Mutating a nanobody against phosphoribosylaminoimidazole synthetase

The target was a Pseudonocardiaceae protein annotated as phosphoribosylaminoimidazole synthetase, and the sequence used may be just one domain of it.

Target sequence: MIVRCIFNTGEQIGLLEHGLHFGDQTRFEVKVGTKYPVYGMSMFNRGLTALIRGETERPNWYPIELFEVVDGGLPAKWRFATRDEGESWTQAIWGYPELVDDPGHADALIEREVEALTVFAAQVGARHEEFRGE

The binder was a nanobody of 119 residues.

Starting sequence: QVKLQESGGGLVQPGGSLRLSCASSVPIFDSVMTGWYRQAPGKQRELVAGILWAGIEIYADSVKGRFTISRDDAKNTVFLQMNSLTTEDTAVYYCNALRSKGKKRTNYWGQGTQVTVSS

The site on the target combined loops (including L20, H21, F22, N45 and W89), strand residues (F44, T49 and W61) and an acidic helical stretch (D107, I110 and E111), flanked by D102 and E113. Numbering runs sequentially along each chain and follows no antibody scheme.

All the structures and binding effects described here were computed by a model, and none was measured at the bench. Each mutant was built from, and compared with, the best design up to that point, called the reference. Mutations always refer to the nanobody.

1. K101N replaced a CDR3 lysine that only grazed the target's E113. The mutant was less likely to bind, by the model, and the starting design remained the reference. No reliable pose emerged, so there were no new contacts to inspect. Losing a positive charge beside an acidic surface may have mattered, but the lysine's faint contact did little to explain the result.

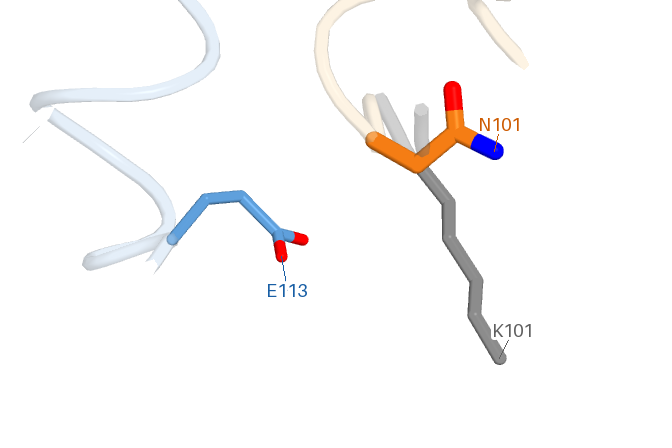
K101N near the target's E113, with the old side chain in gray, the new one in orange and target residues in blue. Each close-up shows one of several predicted models, with close polar atoms joined by dashes; some don't hold up in repeat predictions, and the text doesn't count them.

2. E57T, R99S and S100D were made together. In CDR2, E57 lay against the target's H21 and shared a backbone-to-backbone hydrogen bond with it. In CDR3, R99 formed a salt bridge with the target's E111, while S100 rested on D107 and E111 and hydrogen-bonded to E111 through its backbone. The predicted effect was strongly negative, and the mutations were dropped. The model could not place this mutant with confidence. Removing a positive charge and adding a negative one beside target carboxylates was a plausible cause, though no single mutation could be blamed.

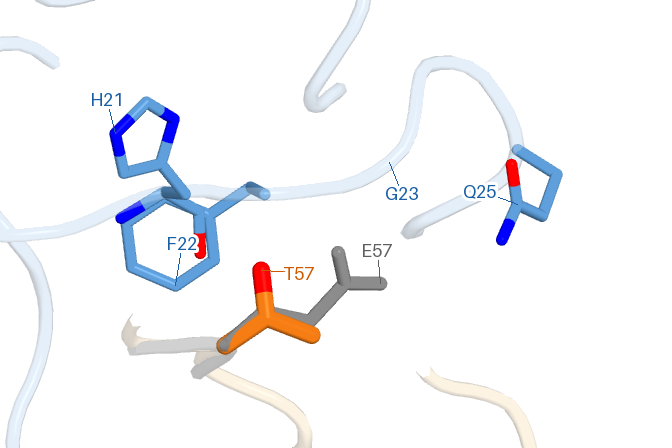
E57T, with the mutant overlaid on the earlier design's pose, beside the target's H21, F22, G23 and Q25.

3. G55L and E57L put two leucines into CDR2. G55 had brushed the target's H21, F22 and T26, and E57 had its side-chain contact and backbone hydrogen bond with H21. The pair was predicted to strengthen binding and became the reference. L55 reached the target's F28, and L57 kept both interactions with H21. Nearby, the nanobody's L52 gained a contact with the target's W89, W53 with A106, and I56 with F44. Nonpolar side chains probably suited this aromatic patch, and a backbone hydrogen bond has no need of a glutamate, but the credit could not be divided between the leucines.

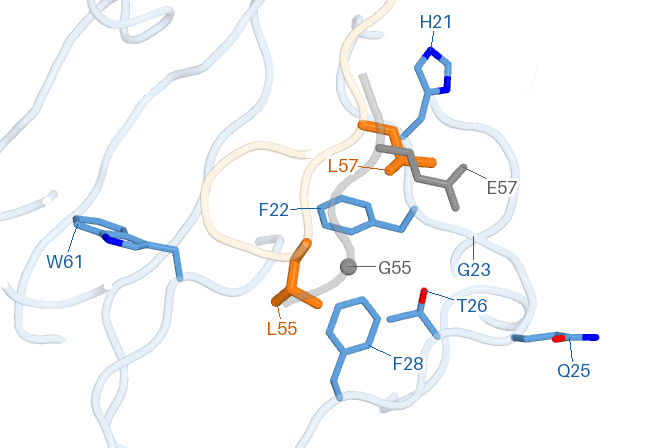
G55L and E57L among the target's H21, F22, T26, F28 and W61.

4. V32L, W53S and L55G came next. V32, in CDR1, touched the target's D107. W53 lay across the target's F44, W61, A106 and I110, and L55 sat against F28. By the model, this mutant was more likely to bind, and all three mutations were carried forward, returning position 55 to glycine. L32 touched the target's I110 as well as D107, whereas S53 only grazed I110 and G55 made just faint contacts. The nanobody's I58 picked up the target's N45, D61 formed a salt bridge with R46, and K64 met H21, while the contacts of L52 with W89 and of I56 with F44 disappeared. The longer leucine may have covered I110 well enough to let CDR2 shed bulk, although that was not tested separately. A tryptophan with extensive contacts had proved dispensable in this combination.

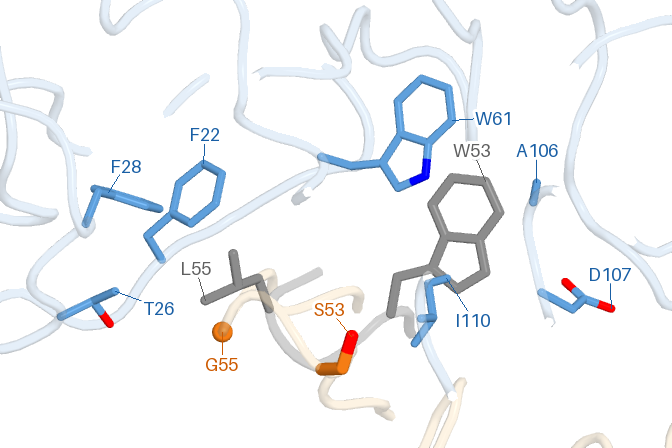
W53S and L55G with the target's F22, F28, W61, A106 and I110.

5. L52N exchanged a CDR2 leucine that leaned on the target's F44 for a polar residue of similar size. The predicted effect was positive, and this mutant took over as the reference. N52 still touched F44, and the nanobody's I56 and I58 now did too. Its Y59 and K64 lost contact with the target's H21, and the salt bridge from its D61 to the target's R46 went as well. The flat amide may have let the neighboring isoleucines settle around F44, which would suggest that covering this ring was worth more than those peripheral contacts.

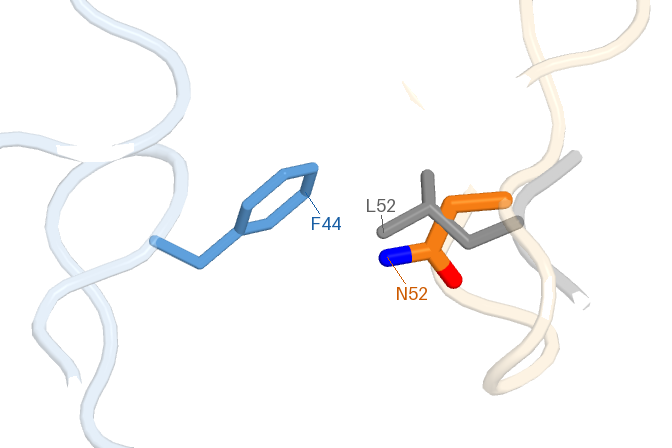
L52N next to the target's F44.

6. S100T added a methyl group to the CDR3 serine that lay against the target's D107 and made a backbone hydrogen bond to E111. It was predicted to weaken binding sharply and was not kept. There was no dependable pose to show why. Threonine retains the hydroxyl but branches close to the backbone, so a tight space or a restricted loop shape was a reasonable guess.

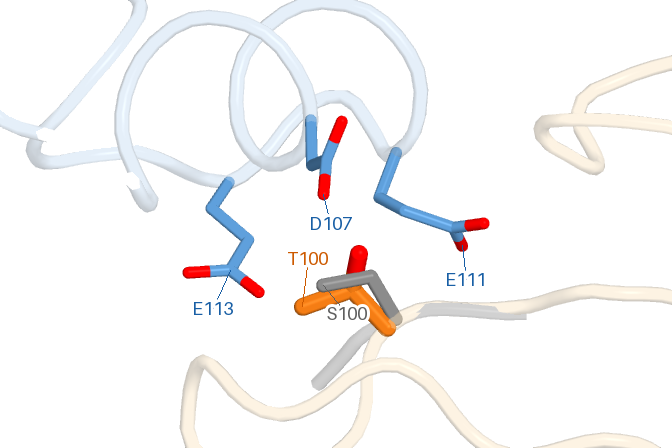
S100T beside the target's D107, E111 and E113.

7. R99K swapped the arginine that formed a salt bridge with the target's E111 for the other strongly basic residue. Predicted binding was essentially unchanged, and the reference kept its arginine. K99 made the same salt bridge, while the nanobody's D30 came close to the like charge of E111. Either positive side chain seemed able to do the job.

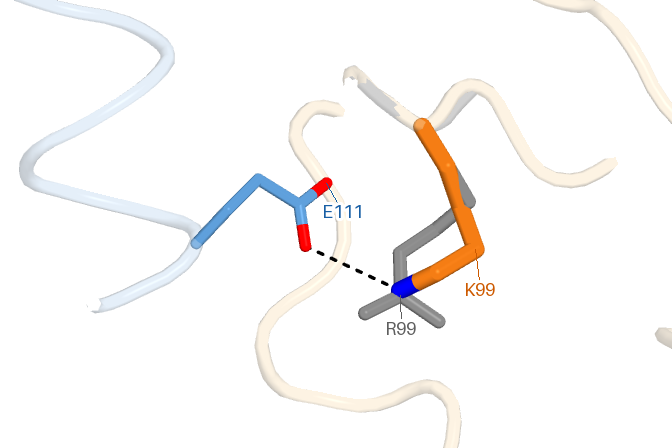
R99K facing the target's E111.

8. G55L, I56A and S100T were combined. G55 barely reached the target's H21 and F22, I56 nestled against L20, F22 and F44, and S100 had its contact with D107 and its backbone bond to E111. The mutant was much less likely to bind, by the model, and was set aside. L55 touched the target's T26, and the nanobody's M33 gained F44, but A56 retained only F22. T100 pressed against D107 and E111 without the hydrogen bond. Since S100T had been so costly alone, it could have accounted for the whole drop, leaving the cost of the shorter side chain at 56 unknown.

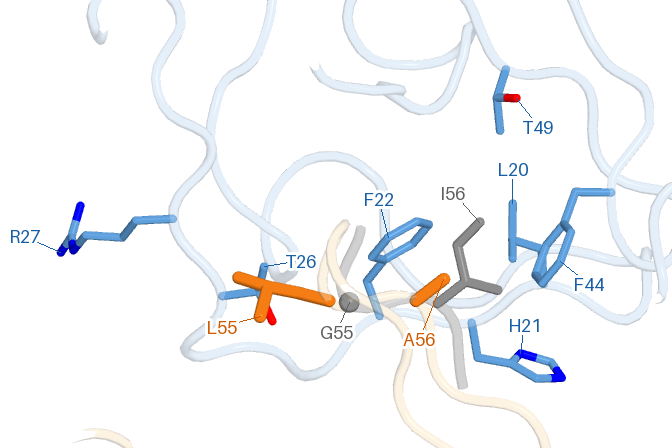
G55L and I56A with the target's L20, F22, T26 and F44.

9. R99K and S100T together changed the residues that held the target's E111 by a salt bridge and a backbone hydrogen bond, with S100 also touching D107. The predicted effect was heavily negative, so the reference stood. K99 preserved the salt bridge, while T100 contacted D107 and E111 but lacked the hydrogen bond. R99K had been neutral by itself, which pointed to the threonine.

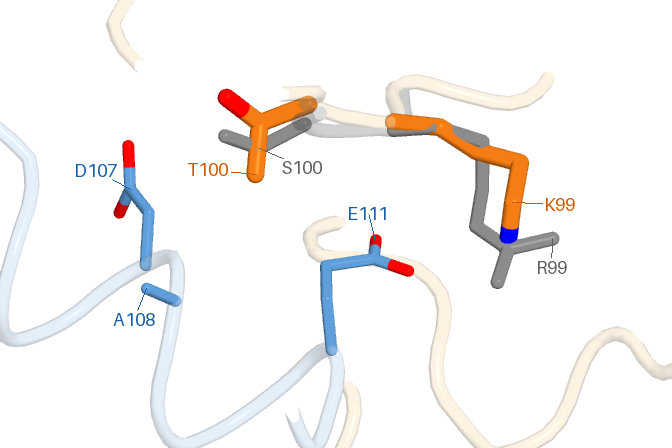
R99K and S100T against the target's D107, A108 and E111.

10. K103G removed a CDR3 side chain that lay on the target's D102 and G104 and formed a salt bridge with D102. The model found the mutant about as likely to bind as the reference, which was retained. G103 merely skimmed G104, and the salt bridge was gone. That ion pair apparently contributed little, perhaps because water competed for it or because glycine's flexibility offset the loss.

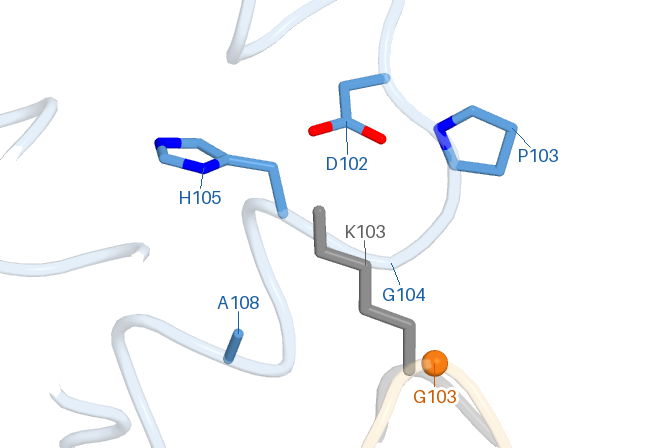
K103G near the target's D102, P103 and G104.

11. S53F, G55L and R99K enlarged two CDR2 residues and repeated the lysine swap. S53 had grazed the target's I110, G55 had grazed H21 and F22, and R99 was paired with E111. The combination was predicted to weaken binding and went no further. F53 reached the target's W61 and I110, L55 touched T26, and K99 lay against E111 with the salt bridge intact, but the nanobody's I58 lost the target's N45. With R99K neutral alone, the added bulk in CDR2 was the likelier cause, possibly by shifting the loop. That reading agreed with mutant 4, where these same positions had shrunk.

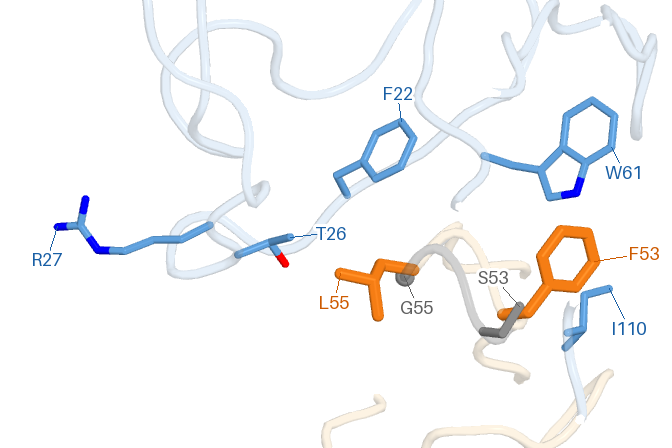
S53F and G55L among the target's F22, T26, W61 and I110.

12. G55L and S100T were paired, replacing the glycine that brushed the target's H21 and F22 and the serine that touched D107 and bonded to E111. Binding was far less likely, by the model, and neither mutation was adopted. L55 lay against the target's F22 and T26. T100 contacted D107 and E111, and this time the backbone hydrogen bond survived. Every mutant carrying T100 had fared badly, with or without that bond, so its loss could not be the full explanation. Crowding by the extra methyl group remained plausible.

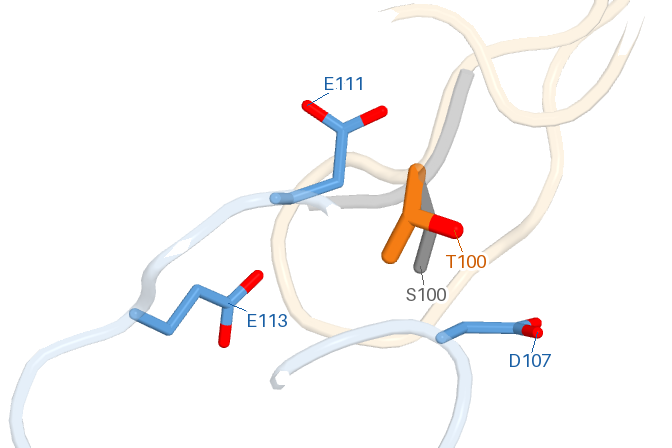
S100T with the target's D107, E111 and E113.

13. M33L and I56V were conservative hydrophobic swaps. M33, in CDR1, rested on the target's W89, and I56 on L20, F22 and F44. The predicted effect was negative, and the reference did not change. L33 and V56 touched the same target residues as their predecessors, so the contacts offered no explanation. Both have a shorter reach and may have fitted less snugly, but either could have been responsible.

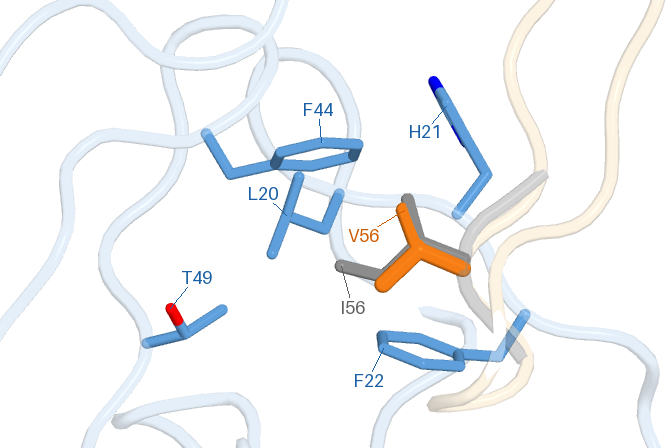
I56V beside the target's L20, F22 and F44.

14. S31F, A54L and S100K each enlarged a small residue. S31, in CDR1, lightly touched the target's I110 and E111, and A54, in CDR2, lightly touched F22, F28 and W61. S100 sat on D107 with its backbone bond to E111. The mutant was predicted to weaken binding greatly and was discarded. No trustworthy pose was found. A lysine might seem well matched to the acidic helix, but it would also need room at a position that had not accepted even threonine. The other two mutations could have added crowding of their own.

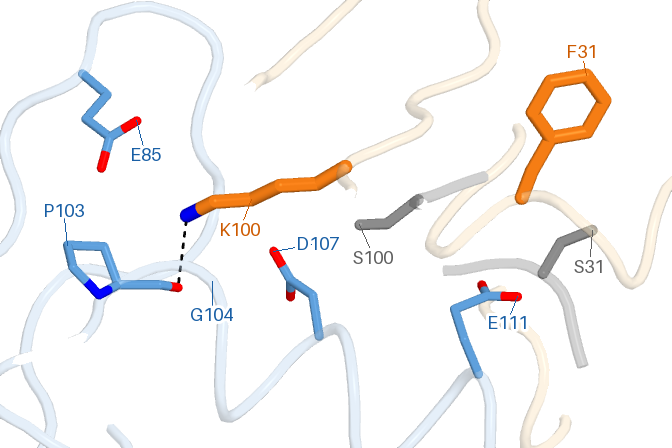
S31F and S100K with the target's E85, P103, G104, D107 and E111.

15. I56W put the largest side chain in place of the isoleucine that met the target's L20, F22 and F44. The model rated it much less likely to bind, and I56 stayed. W56 kept F22 and F44 and reached the target's T49 and P63, but it lost L20. The rigid ring probably could not occupy the same hollow, suggesting that shape mattered here as well as hydrophobicity.

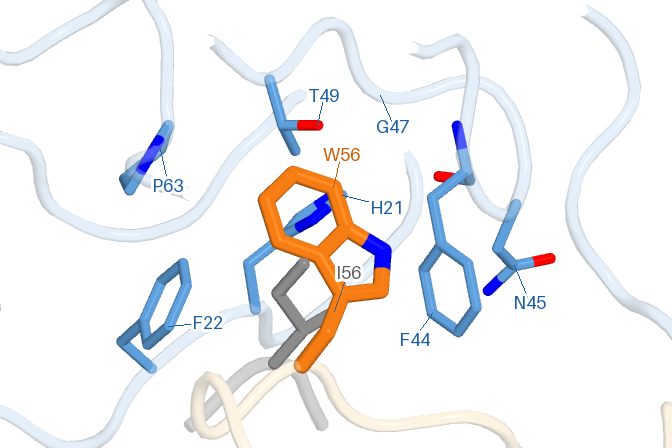
I56W among the target's F22, F44, T49 and P63.

16. S31L replaced the CDR1 serine that sat just within reach of the target's I110 and E111. The predicted effect was strongly negative, and the mutation was left behind. L31 found no consistent contact with the target. CDR3 also lost the salt bridge from R99 to the target's E111 and the backbone hydrogen bond from G102 to E113. The larger residue seemed to disturb the neighboring loop, showing how a position with little direct contact might still matter.

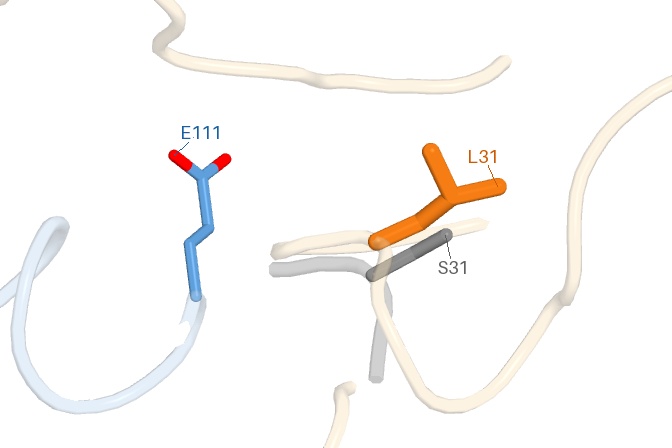
S31L near the target's E111.

17. S31N and I58F changed that same serine, at the edge of the target's I110 and E111, and the CDR2 isoleucine that touched the target's F44, N45 and W89. Together they were predicted to weaken binding severely, and the reference held. The model gave no convincing pose. Asparagine is polar yet still larger than serine, and phenylalanine may have been too big between the target's rings, but their effects could not be separated.

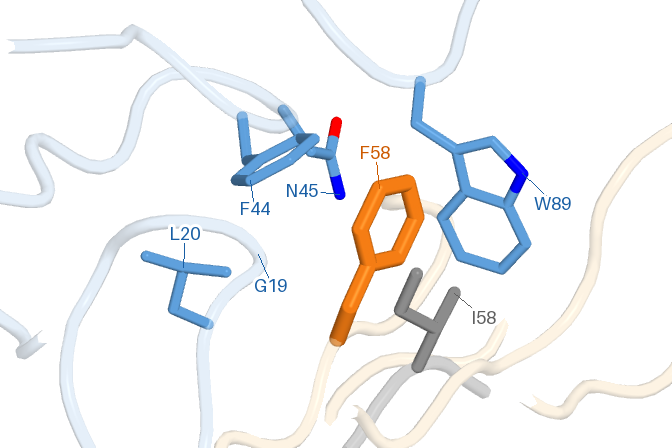
I58F with the target's L20, F44, N45 and W89.

The best design overall was mutant 5, which differed from the start by V32L, L52N, W53S and E57L. It was far more likely to bind than the starting nanobody, by the model, and its interface was predicted with confidence.

Final sequence: QVKLQESGGGLVQPGGSLRLSCASSVPIFDSLMTGWYRQAPGKQRELVAGINSAGILIYADSVKGRFTISRDDAKNTVFLQMNSLTTEDTAVYYCNALRSKGKKRTNYWGQGTQVTVSS

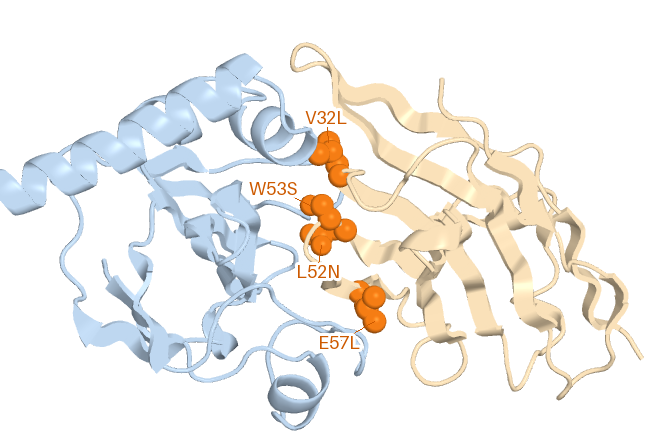
The whole final complex, with the target in pale blue, the nanobody in pale orange and the side chains that differ from the start as orange spheres.

On the hydrophobic side of this site, the predictions favored medium-sized aliphatic side chains. The nanobody's I56 and I58 covered the target's L20, F22, F44, N45 and W89 between them, with N52 also on F44 and M33 and the framework's L47 on W89. L57 lay against the target's H21 and F22 and kept a backbone hydrogen bond to H21. Tryptophan at 56 was strongly disfavored, and once L32 was in place to meet the target's D107 and I110, the predictions preferred small residues at 53 and 55, though these were only judged in combinations.

On the acidic side, the predictions favored a positive residue at 99, either arginine or lysine, opposite the target's E111, and serine at 100. The nanobody's R105 paired with the target's D107 and G102 bonded to E113, although neither was mutated. K101 appeared worth keeping, while the K103 salt bridge was optional. Above all, the predictions argued against enlarging the serines at 31 and 100, since every mutant that did so fared far worse.